Interface mutations in an antibody Fv directed at a Ferrovibrio DUF2849 protein

The surface covered by the antibody Fv consisted mainly of an alanine-rich helix and a neighbouring stretch of loop and strand on the DUF2849 domain-containing protein from Ferrovibrio. All structures were computed, and each change in binding reflects how a structure prediction model rated the variant's interface rather than any measurement.

Target sequence: MAKAPKLNSQPQIVTANDLRSGDTVYLTVTGGWTRRIAEAAVVANVEAGAALLAEAEAQAKQNIVVAPYLIPVDASVTPPKPIQYREVLRAEGPSTETRPAA

Starting Fv: VH: QVQLVQSGAEVKKPGASVKVSCKASGYTFTDYAINWMRQAPGQGLEWMGWIYPSSGVTTYADKFQGRVTFTLDTSISTAYMELSRLRSDDTAVYYCARAVYGRDYPYIFDIWGQGTLVTVSS VL: DVVMTQSPLSLPVTLGQPASISCRSSQSLVPSDGNNLLHWYLQKPGQSPQLLIYEASKRASGVPDRFSGSGSGTDFTLKISRVEAEDVGVYYCMQRLIFKYTFGQGTKLEIK

Folding the sequences together gives this model.
């Protein structure tokens, strides 16, 4: 799959789903998981995100979360805002239901 | 039954390199990060970094960045730590340890190797 | 970098008496997600370190209840209600923040 160079050079966070609740969660600087994107650990780019992702994948093997992955964010605003619209929708609600957002 | 067994003591001259091995048994090697620590004589513990065996991703403490390299041989469940350009103040006992990610997310070292004494002297 | 400062560095104690060890971090170890990432290890003479307390206050498996941990944010305490001969060794606090670990300098507990 082709990817835009801009997305990989943007700040990144790790998101996943909590295994038990199914909620959208974000990896924090302490290695915990939060429902609040404002508390997510932010790294400068995809390359800097390798350590974040490796830890999240280790926790998935321990049945803490499901399907962890890096996403690009605009870190110039508070809280960080996902660049991809799908991820904005995930951040704004407890469900995966499709609803238009601003 | 779960254990980490390290290679034997080493004597090195300044400027050389040393490679310490850490062999895991009794658990799935690729499921847990391996951390490396050292302890100079009469001094406290110092974290050097970690490697996650399934991906090969490493993180090094700033003090050792550029001098330390972590590698793996997953076929024999073994991690390696190589420290280059040795100085006399690198004389220490070097430990490997397994990091555990529990339901509480504690990120603790539950199993430690027995330690490897590296002596750097002219 | 997070700096961990232990006090005291040397702790001579009479058998059966209480002991208290302090650990202070240069940054808060309880972020908004509520996780305490302060852990305590004991290194007995001639041995590798072993976990005593995790997440500031939780005892590791097999650790006697005379050991207790408390604190949050930047100030943490390990207490031993009655010191026994087997408690001799060096006690380290350890933190983990941003995928990096830092140990305190160690507190050497000795029987006087």
């Amino acid at each position: 799959m082709a990817k835009a160079p801009k997305l990989n050079s943007q700040p990144q966070i790790v998101t996943a789903n909590d295994l038990r609740s199914g909620d959208t969660v974000y990896l924090t600087v302490t290695g915990g998981w939060t429902r609040r994107i404002a508390e997510a650990a932010v790294v400068a780019n995809v390359e800097a995100g390798a350590a974040l992702l490796a830890e999240a994948e280790a926790q998935a093997k321990q049945n803490i979360v499901v399907a962890p992955y890096l996403i690009p964010v605009d870190a110039s605003v508070t809280p960080p805002k996902p660049i991809q619209y799908r991820e904005v929708l995930r951040a704004e609600g407890p469900s995966t239901e499709t609803r238009p957002a601003a | 039954q779960v254990q980490l067994v390290q290679s034997g003591a080493e004597v090195k001259k300044p400027g050389a390199s040393v490679k310490v091995s850490c062999k895991a048994s009794g658990y799935t090697f690729t499921d847990y990060a391996i951390n490396w620590m050292r302890q100079a004589p009469g001094q406290g513990l110092e974290w050097m970094g970690w490697i996650y065996p399934s991906s090969g991703v490493t993180t090094y403490a700033d003090k050792f960045q550029g001098r330390v390299t972590f590698t793996l041989d997953t076929s024999i469940s073994t991690a390696y730590m190589e420290l280059s350009r040795l100085r006399s103040d690198d004389t220490a006992v070097y430990y490997c340890a397994r990091a555990v990610y529990g339901r509480d997310y504690p990120y603790i070292f539950d199993i430690w190797g027995q330690g490897t004494l590296v002596t750097v002297s002219s | 970098d997070v700096v961990m400062t232990q006090s005291p560095l040397s702790l001579p104690v009479t058998l059966g008496q209480p002991a208290s060890i302090s650990c202070r971090s240069s940054q808060s170890l309880v972020p908004s997600d509520g996780n305490n990432l302060l852990h305590w290890y004991l290194q007995k003479p001639g041995q590798s370190p072993q976990l005593l307390i995790y997440e500031a206050s939780k005892r590791a498996s097999g650790v006697p209840d005379r050991f207790s941990g408390s604190g949050s944010g930047t100030d943490f305490t390990l207490k031993i209600s009655r010191v026994e001969a087997e408690d001799v060794g060096v006690y380290y606090c350890m933190q983990r923040l941003i995928f990096k670990y830092t140990f305190g300098q160690g507190t050497k507990l000795e029987i006087k």

Binder residues carry the prefix H: or L: for the heavy or light chain, and target residues carry none. Numbering is sequential along each chain and follows no antibody scheme. Each variant was built on, and compared with, the best design up to that point, termed the reference.

Trial 1 introduced H:V57F + L:R96L into the starting design, where H:Val57 rested on Ala54 and L:Arg96 formed a salt bridge with Glu55. The pair was predicted to be severely damaging. The variant could not be placed on the target with confidence, so its contacts were unknown. Crowding against the helix and loss of the charge pair were both plausible causes.

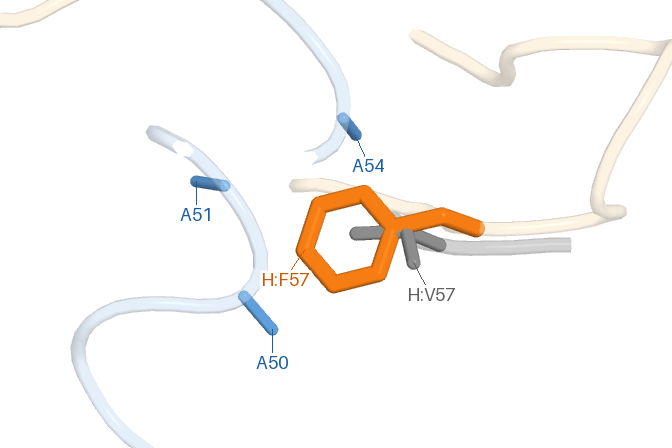
H:V57F near Ala50, Ala51 and Ala54, with the old side chain in gray, the new one in orange and target residues in blue. The close-ups each come from a single predicted structure, whose polar contacts are dashed; the text counts only contacts that most of the models share.

Trial 2 tested H:P106R in CDR-H3, where the proline had no consistent contact with the target. The mutation was predicted to improve binding and was carried forward. H:Arg106 only grazed Thr30, Gly31 and Gly32, while L:Leu97 shifted from Val29 to Thr30. These contacts did not explain the gain, although removing the proline may have relaxed the loop.

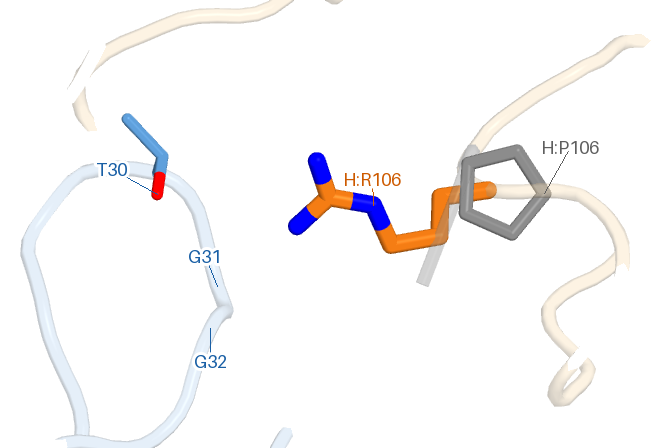
H:P106R beside Thr30, Gly31 and Gly32.

In trial 3, L:R96K + L:I98F altered two CDR-L3 residues, the arginine paired with Glu55 and an isoleucine whose backbone was hydrogen-bonded to that of Val29. The combination was predicted to be beneficial and became the reference. Both interactions survived, and L:Phe98 packed against Val29 and Ala41. H:Trp50 also gained contact with Ala54 and Glu55, whereas H:Tyr107 lost its contact with Glu55. The ring probably covered more nonpolar surface, but neither mutation was tested alone.

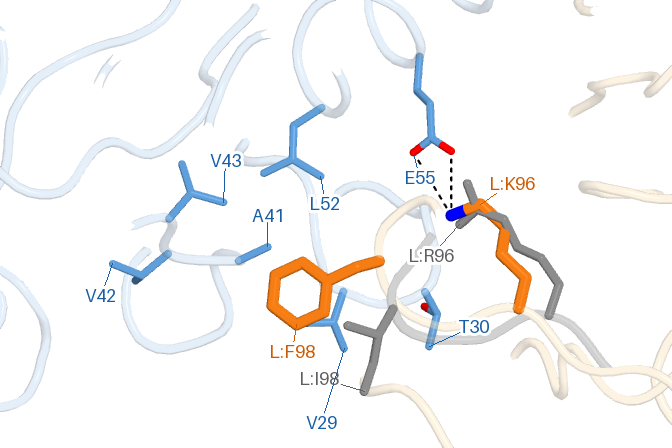
L:R96K + L:I98F with target residues including Val29, Ala41, Leu52 and Glu55.

Trial 4, L:P31S + L:K96R, replaced a CDR-L1 proline lying on Thr30 and exchanged the lysine paired with Glu55 for the original arginine. It was predicted to be neutral, and the reference was retained. The serine still met Thr30 and the salt bridge persisted, while H:Tyr107 regained Glu55 as H:Trp50 lost it. Either basic residue therefore seemed adequate, which pointed tentatively to L:Phe98 as the source of the preceding gain.

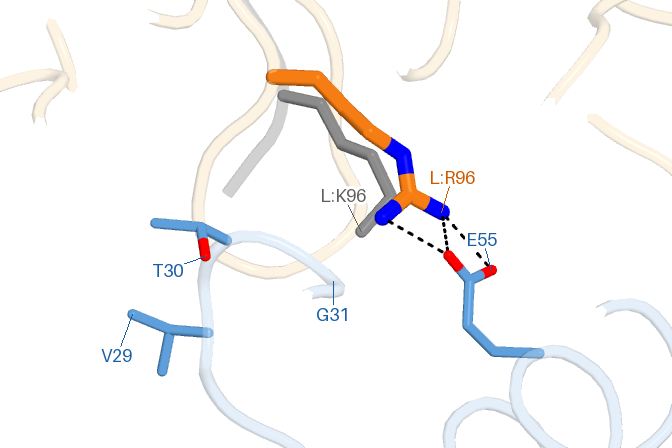
L:K96R with Val29, Thr30, Gly31 and Glu55.

Trial 5 applied H:S55Y to a CDR-H2 serine that scarcely reached Ala54. This was predicted to impair binding. The tyrosine packed against Glu57 and formed a hydrogen bond with it, so the contacts alone did not account for the result. Stripping water from the glutamate may have cost more than the new bond returned.

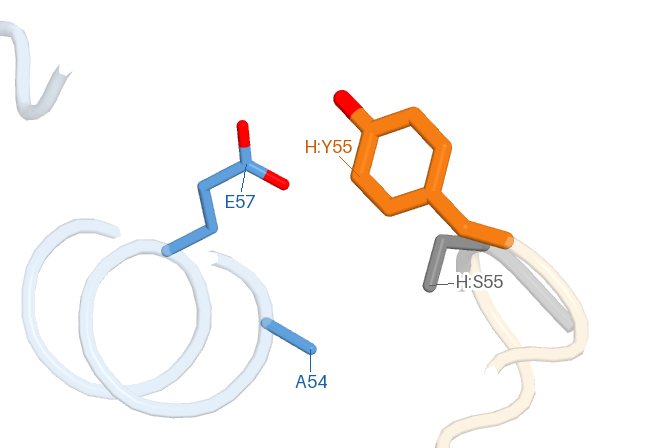
H:S55Y beside Ala54 and Glu57.

Trial 6 examined L:L37F, at a CDR-L1 leucine resting on Thr30. The mutation was predicted to be highly advantageous and was added to the reference. L:Phe37 covered both Thr30 and Gly31, and new hydrogen bonds joined H:Arg106 to Gln59 and L:Asp33 to the backbone of Trp33. Glycine leaves its backbone accessible, so a flat ring probably fitted this surface better than a branched side chain and helped the adjacent loops settle.

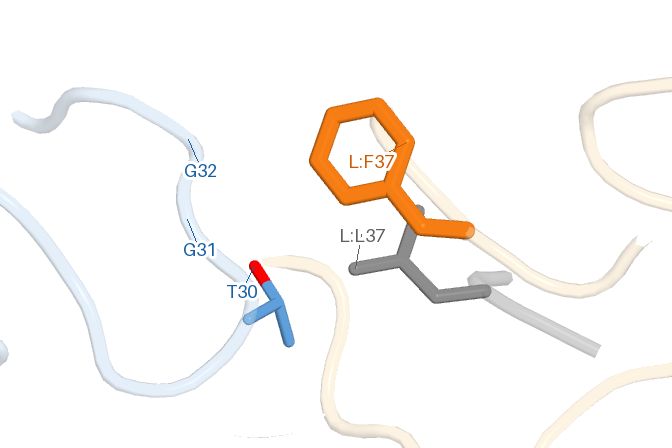
L:L37F against Thr30, Gly31 and Gly32.

In trial 7, H:Y101Q replaced a CDR-H3 tyrosine that lay over Ala58 and Gln59. It was predicted to be deleterious. The glutamine made only glancing contacts with the helix and Ile64, and L:Asp33 exchanged its hold on Trp33 for a hydrogen bond to Thr28. A flexible amide apparently could not supply the broad packing face of the ring.

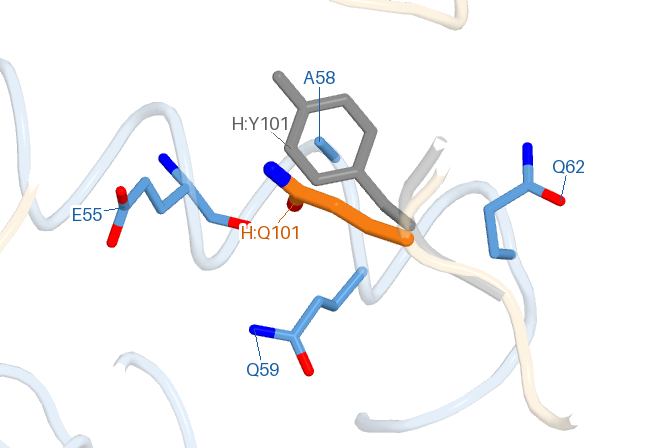
H:Y101Q with Glu55, Ala58, Gln59 and Gln62.

Trial 8 made the adjacent mutation H:G102H, where the glycine lightly brushed Gln62 and Ile64. Histidine was predicted to be harmful here. It found no lasting partner, and although H:Tyr101 gained contacts with those two residues, Lys61 lost its salt bridge with H:Asp31 and its hydrogen bond with H:Ser54. The loop may have depended on the small size or backbone freedom of glycine.

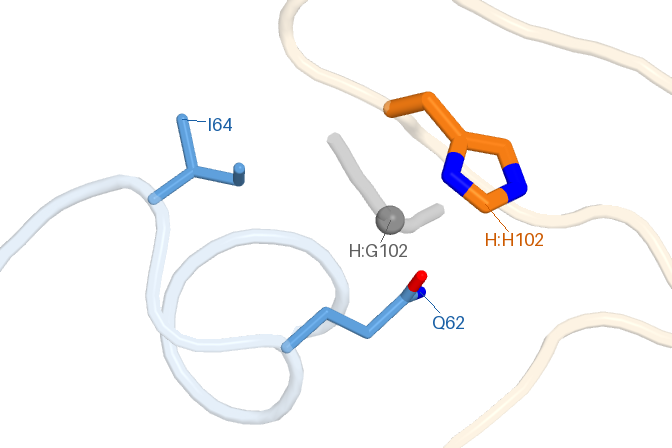
H:G102H near Gln62 and Ile64.

Trial 9 combined H:Y52N + H:Y107L. H:Tyr52 had covered Ala54 and Ala58, while H:Tyr107 had packed against Gly31 and Glu55 and formed hydrogen bonds with Gln59 and the Gly31 backbone. The pair was predicted to impair binding greatly. H:Asn52 bonded to the Ala54 backbone without covering the alanines, and H:Leu107 kept only the packing against Gly31. Lost helix coverage and the broken link between strand and helix could each have contributed.

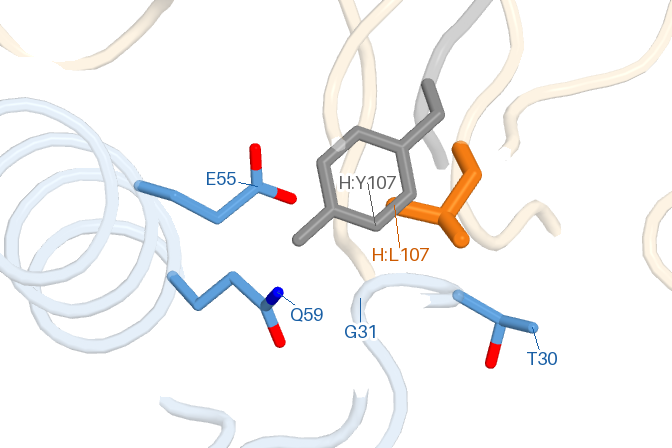
H:Y107L among Thr30, Gly31, Glu55 and Gln59.

Trial 10 tested H:W50F, at a tryptophan spanning Ala51, Ala54 and Glu55. The mutation was predicted to be strongly deleterious. Phenylalanine made no sustained contact with the target, and L:Phe98 lost its contact with Leu52. Because alanines project so little from a helix, the larger indole was probably needed to reach them.

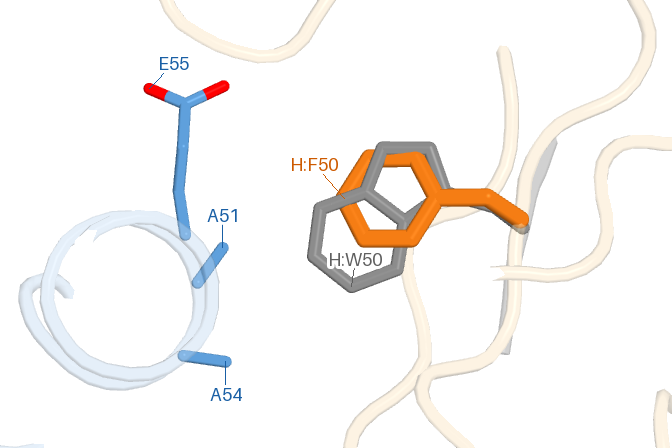
H:W50F facing Ala51, Ala54 and Glu55.

Trial 11 introduced H:R103Y + L:F37Y. H:Arg103 had lain against Ile64 and the like-charged Arg20 while bonding to the Asn63 backbone, and L:Phe37 had covered Thr30 and Gly31. The combination was predicted to be very harmful. H:Tyr103 kept the packing but not the hydrogen bond, and L:Tyr37 retained only Thr30. Any relief of charge repulsion was apparently outweighed, although the loss could not be assigned to either mutation.

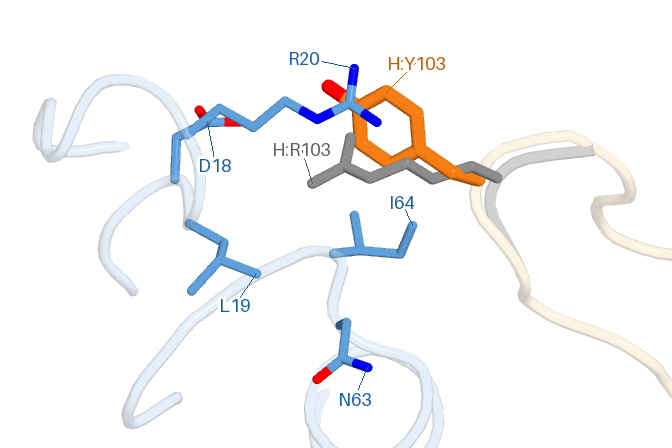
H:R103Y with Asp18, Leu19, Arg20, Asn63 and Ile64.

In trial 12, L:D33N removed the charge from a CDR-L1 aspartate that sat against Gly32 and Trp33 and bonded to the Trp33 backbone. It was predicted to be damaging. Asparagine preserved the hydrogen bond but lost the packing. A carboxylate is generally a stronger hydrogen bond acceptor than an amide and may have held the loop closer to the strand.

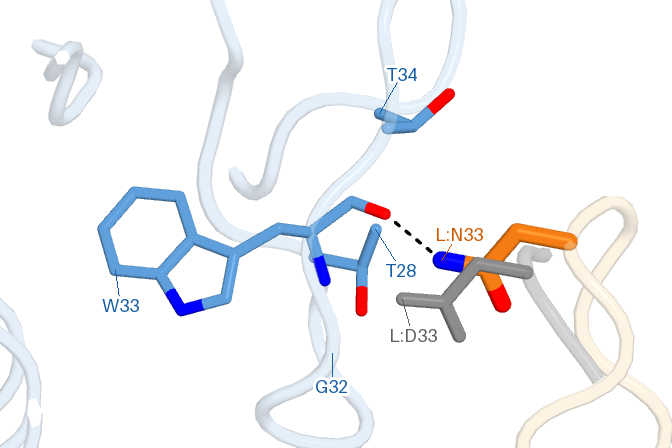
L:D33N beside Thr28, Gly32, Trp33 and Thr34.

Trial 13, L:F98Y, added a hydroxyl to the ring that contacted Val29, Ala41 and Leu52. This was predicted to impair binding severely. The tyrosine kept its backbone hydrogen bond and packing with Val29 but no longer met Ala41 or Leu52. The likely reason was the cost of burying a polar group in a small hydrophobic patch.

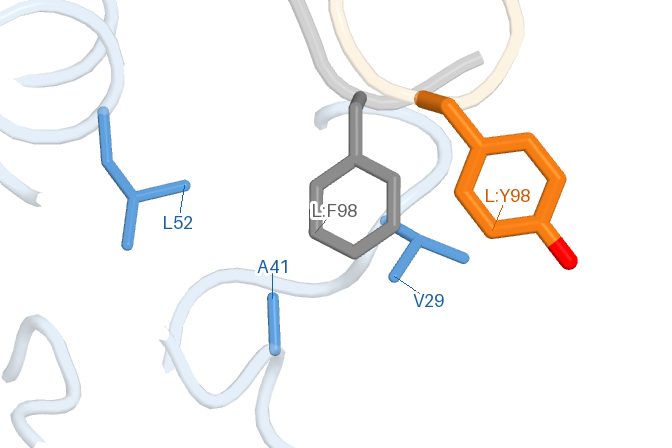
L:F98Y with Val29, Ala41 and Leu52.

Trial 14 returned to the aspartate beside Gly32 and Trp33 with L:D33I. The mutation was predicted to be highly deleterious. Isoleucine lost those contacts and merely skimmed Val29 and Thr30, while heavy-chain hydrogen bonds to Lys61 and Asn63 also disappeared. Its inability to form a side-chain hydrogen bond probably explained why it fared worse than asparagine.

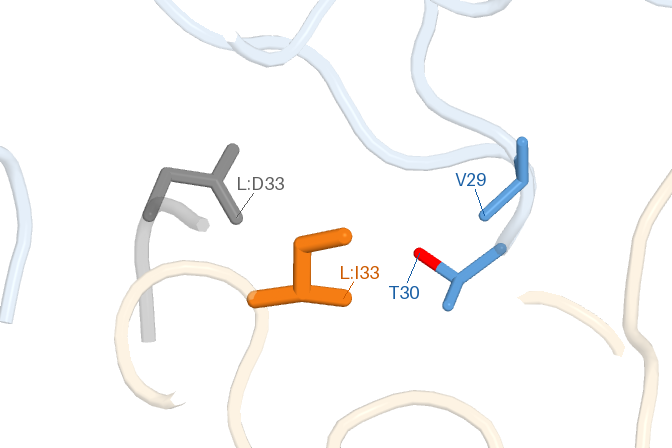
L:D33I near Val29 and Thr30, with the previous binder superimposed on the new pose.

Trial 15 made H:G102F + L:S32Q, at two residues in marginal contact with the target, the glycine with Gln62 and Ile64 and the serine with Thr34, Arg36 and Glu39. Together they were predicted to be very damaging. H:Phe102 only brushed Ile64, L:Gln32 only brushed Glu39, and Lys61 again lost both partners. The resemblance to H:G102H suggested that bulk at this position disturbed the pose, although the glutamine may also have contributed.

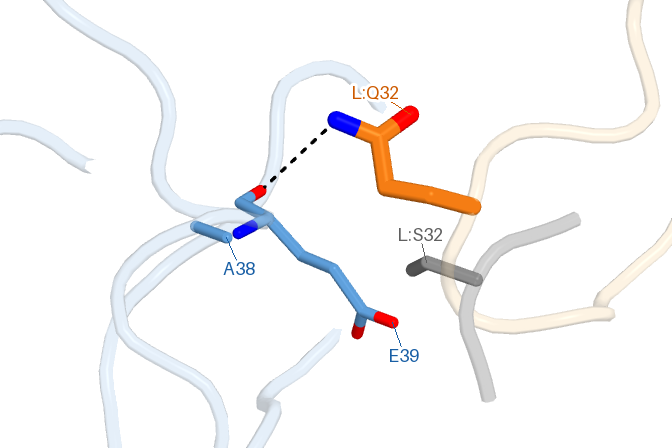
L:S32Q near Ala38 and Glu39, with the previous binder overlaid on the new pose.

Trial 16 applied H:V57N to the valine resting on Ala50 and Ala54. It was predicted to be severely harmful. Asparagine retained only Ala54, and across the interface L:Asp33 lost its contacts with Trp33. A polar amide was presumably a poor match for the alanine methyl groups.

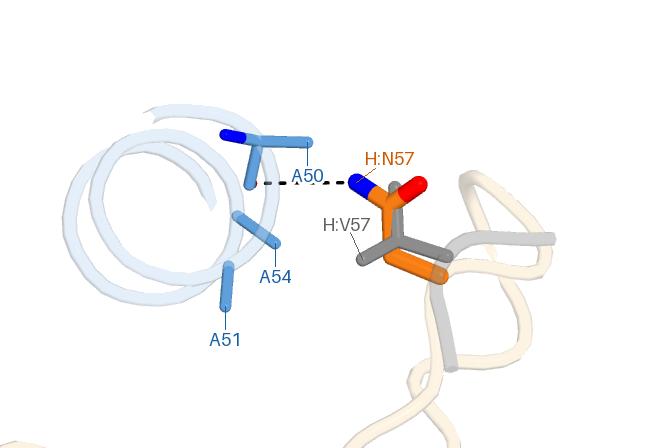
H:V57N beside Ala50, Ala51 and Ala54.

In trial 17, H:Y52I replaced the tyrosine over Ala54 and Ala58, this time alone. The mutation was predicted to impair binding greatly. Isoleucine contacted Ala54 and Glu55 but left Ala58 uncovered, while H:Trp50 lost Ala54 and H:Val57 lost Ala50. Hydrophobicity alone thus seemed insufficient, and the flat ring probably also helped its neighbours sit against the helix.

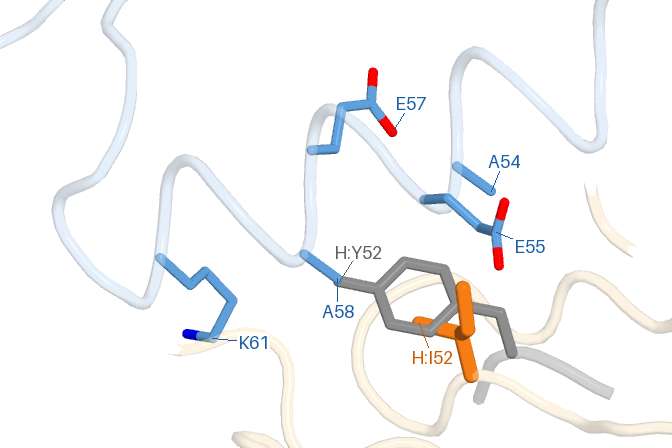
H:Y52I with Ala54, Glu55, Glu57, Ala58 and Lys61.

Trial 18 tested L:V30Q, at a CDR-L1 valine with no persistent target contact. It was predicted to be strongly deleterious. Glutamine did not engage the target either, yet the hydrogen bonds from L:Asp33 to Trp33 and from H:Arg103 to Asn63 were lost. The effect was presumably indirect, with the valine supporting the shape of its loop.

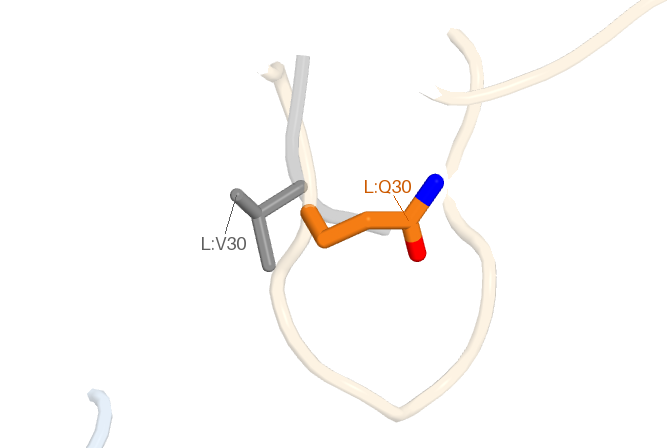
L:V30Q, with no target residue near enough to be shown.

The best design overall was the reference established in trial 6, which carried H:P106R + L:L37F + L:R96K + L:I98F. Its interface was modelled with confidence, and it was predicted to bind far better than the starting Fv.

Final Fv: VH: QVQLVQSGAEVKKPGASVKVSCKASGYTFTDYAINWMRQAPGQGLEWMGWIYPSSGVTTYADKFQGRVTFTLDTSISTAYMELSRLRSDDTAVYYCARAVYGRDYRYIFDIWGQGTLVTVSS VL: DVVMTQSPLSLPVTLGQPASISCRSSQSLVPSDGNNFLHWYLQKPGQSPQLLIYEASKRASGVPDRFSGSGSGTDFTLKISRVEAEDVGVYYCMQKLFFKYTFGQGTKLEIK

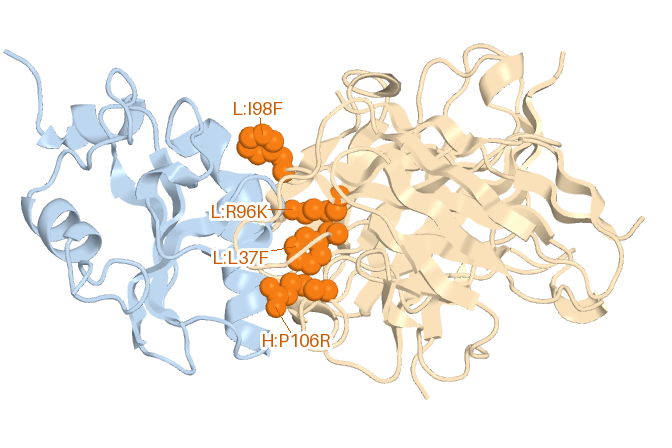
The whole final complex, with the target in pale blue, the binder in pale orange and side chains that differ from the start as orange spheres.

Taken together, the predictions favoured broad rings and nonpolar side chains over the alanines of the helix, namely H:Trp50, H:Tyr52, H:Tyr101 and the compact H:Val57. They favoured phenylalanine at L:37 over Thr30 and Gly31, and at L:98 against Val29, Ala41 and Leu52. The preferred polar partners were L:Asp33 for the Trp33 backbone and a basic residue at L:96 for Glu55. Arginine was preferred to proline at H:106, and in the final model it bonded to Gln59. H:Tyr107, linking strand and helix, and H:Arg103 also appeared worth keeping, although each was changed only in a double mutant. The predictions disfavoured shrinking the rings on the helix, adding polarity at H:57 or L:98, removing the carboxylate at L:33, adding bulk at H:55 or H:102, and placing a polar residue at L:30, even though that position made no steady contact with the target.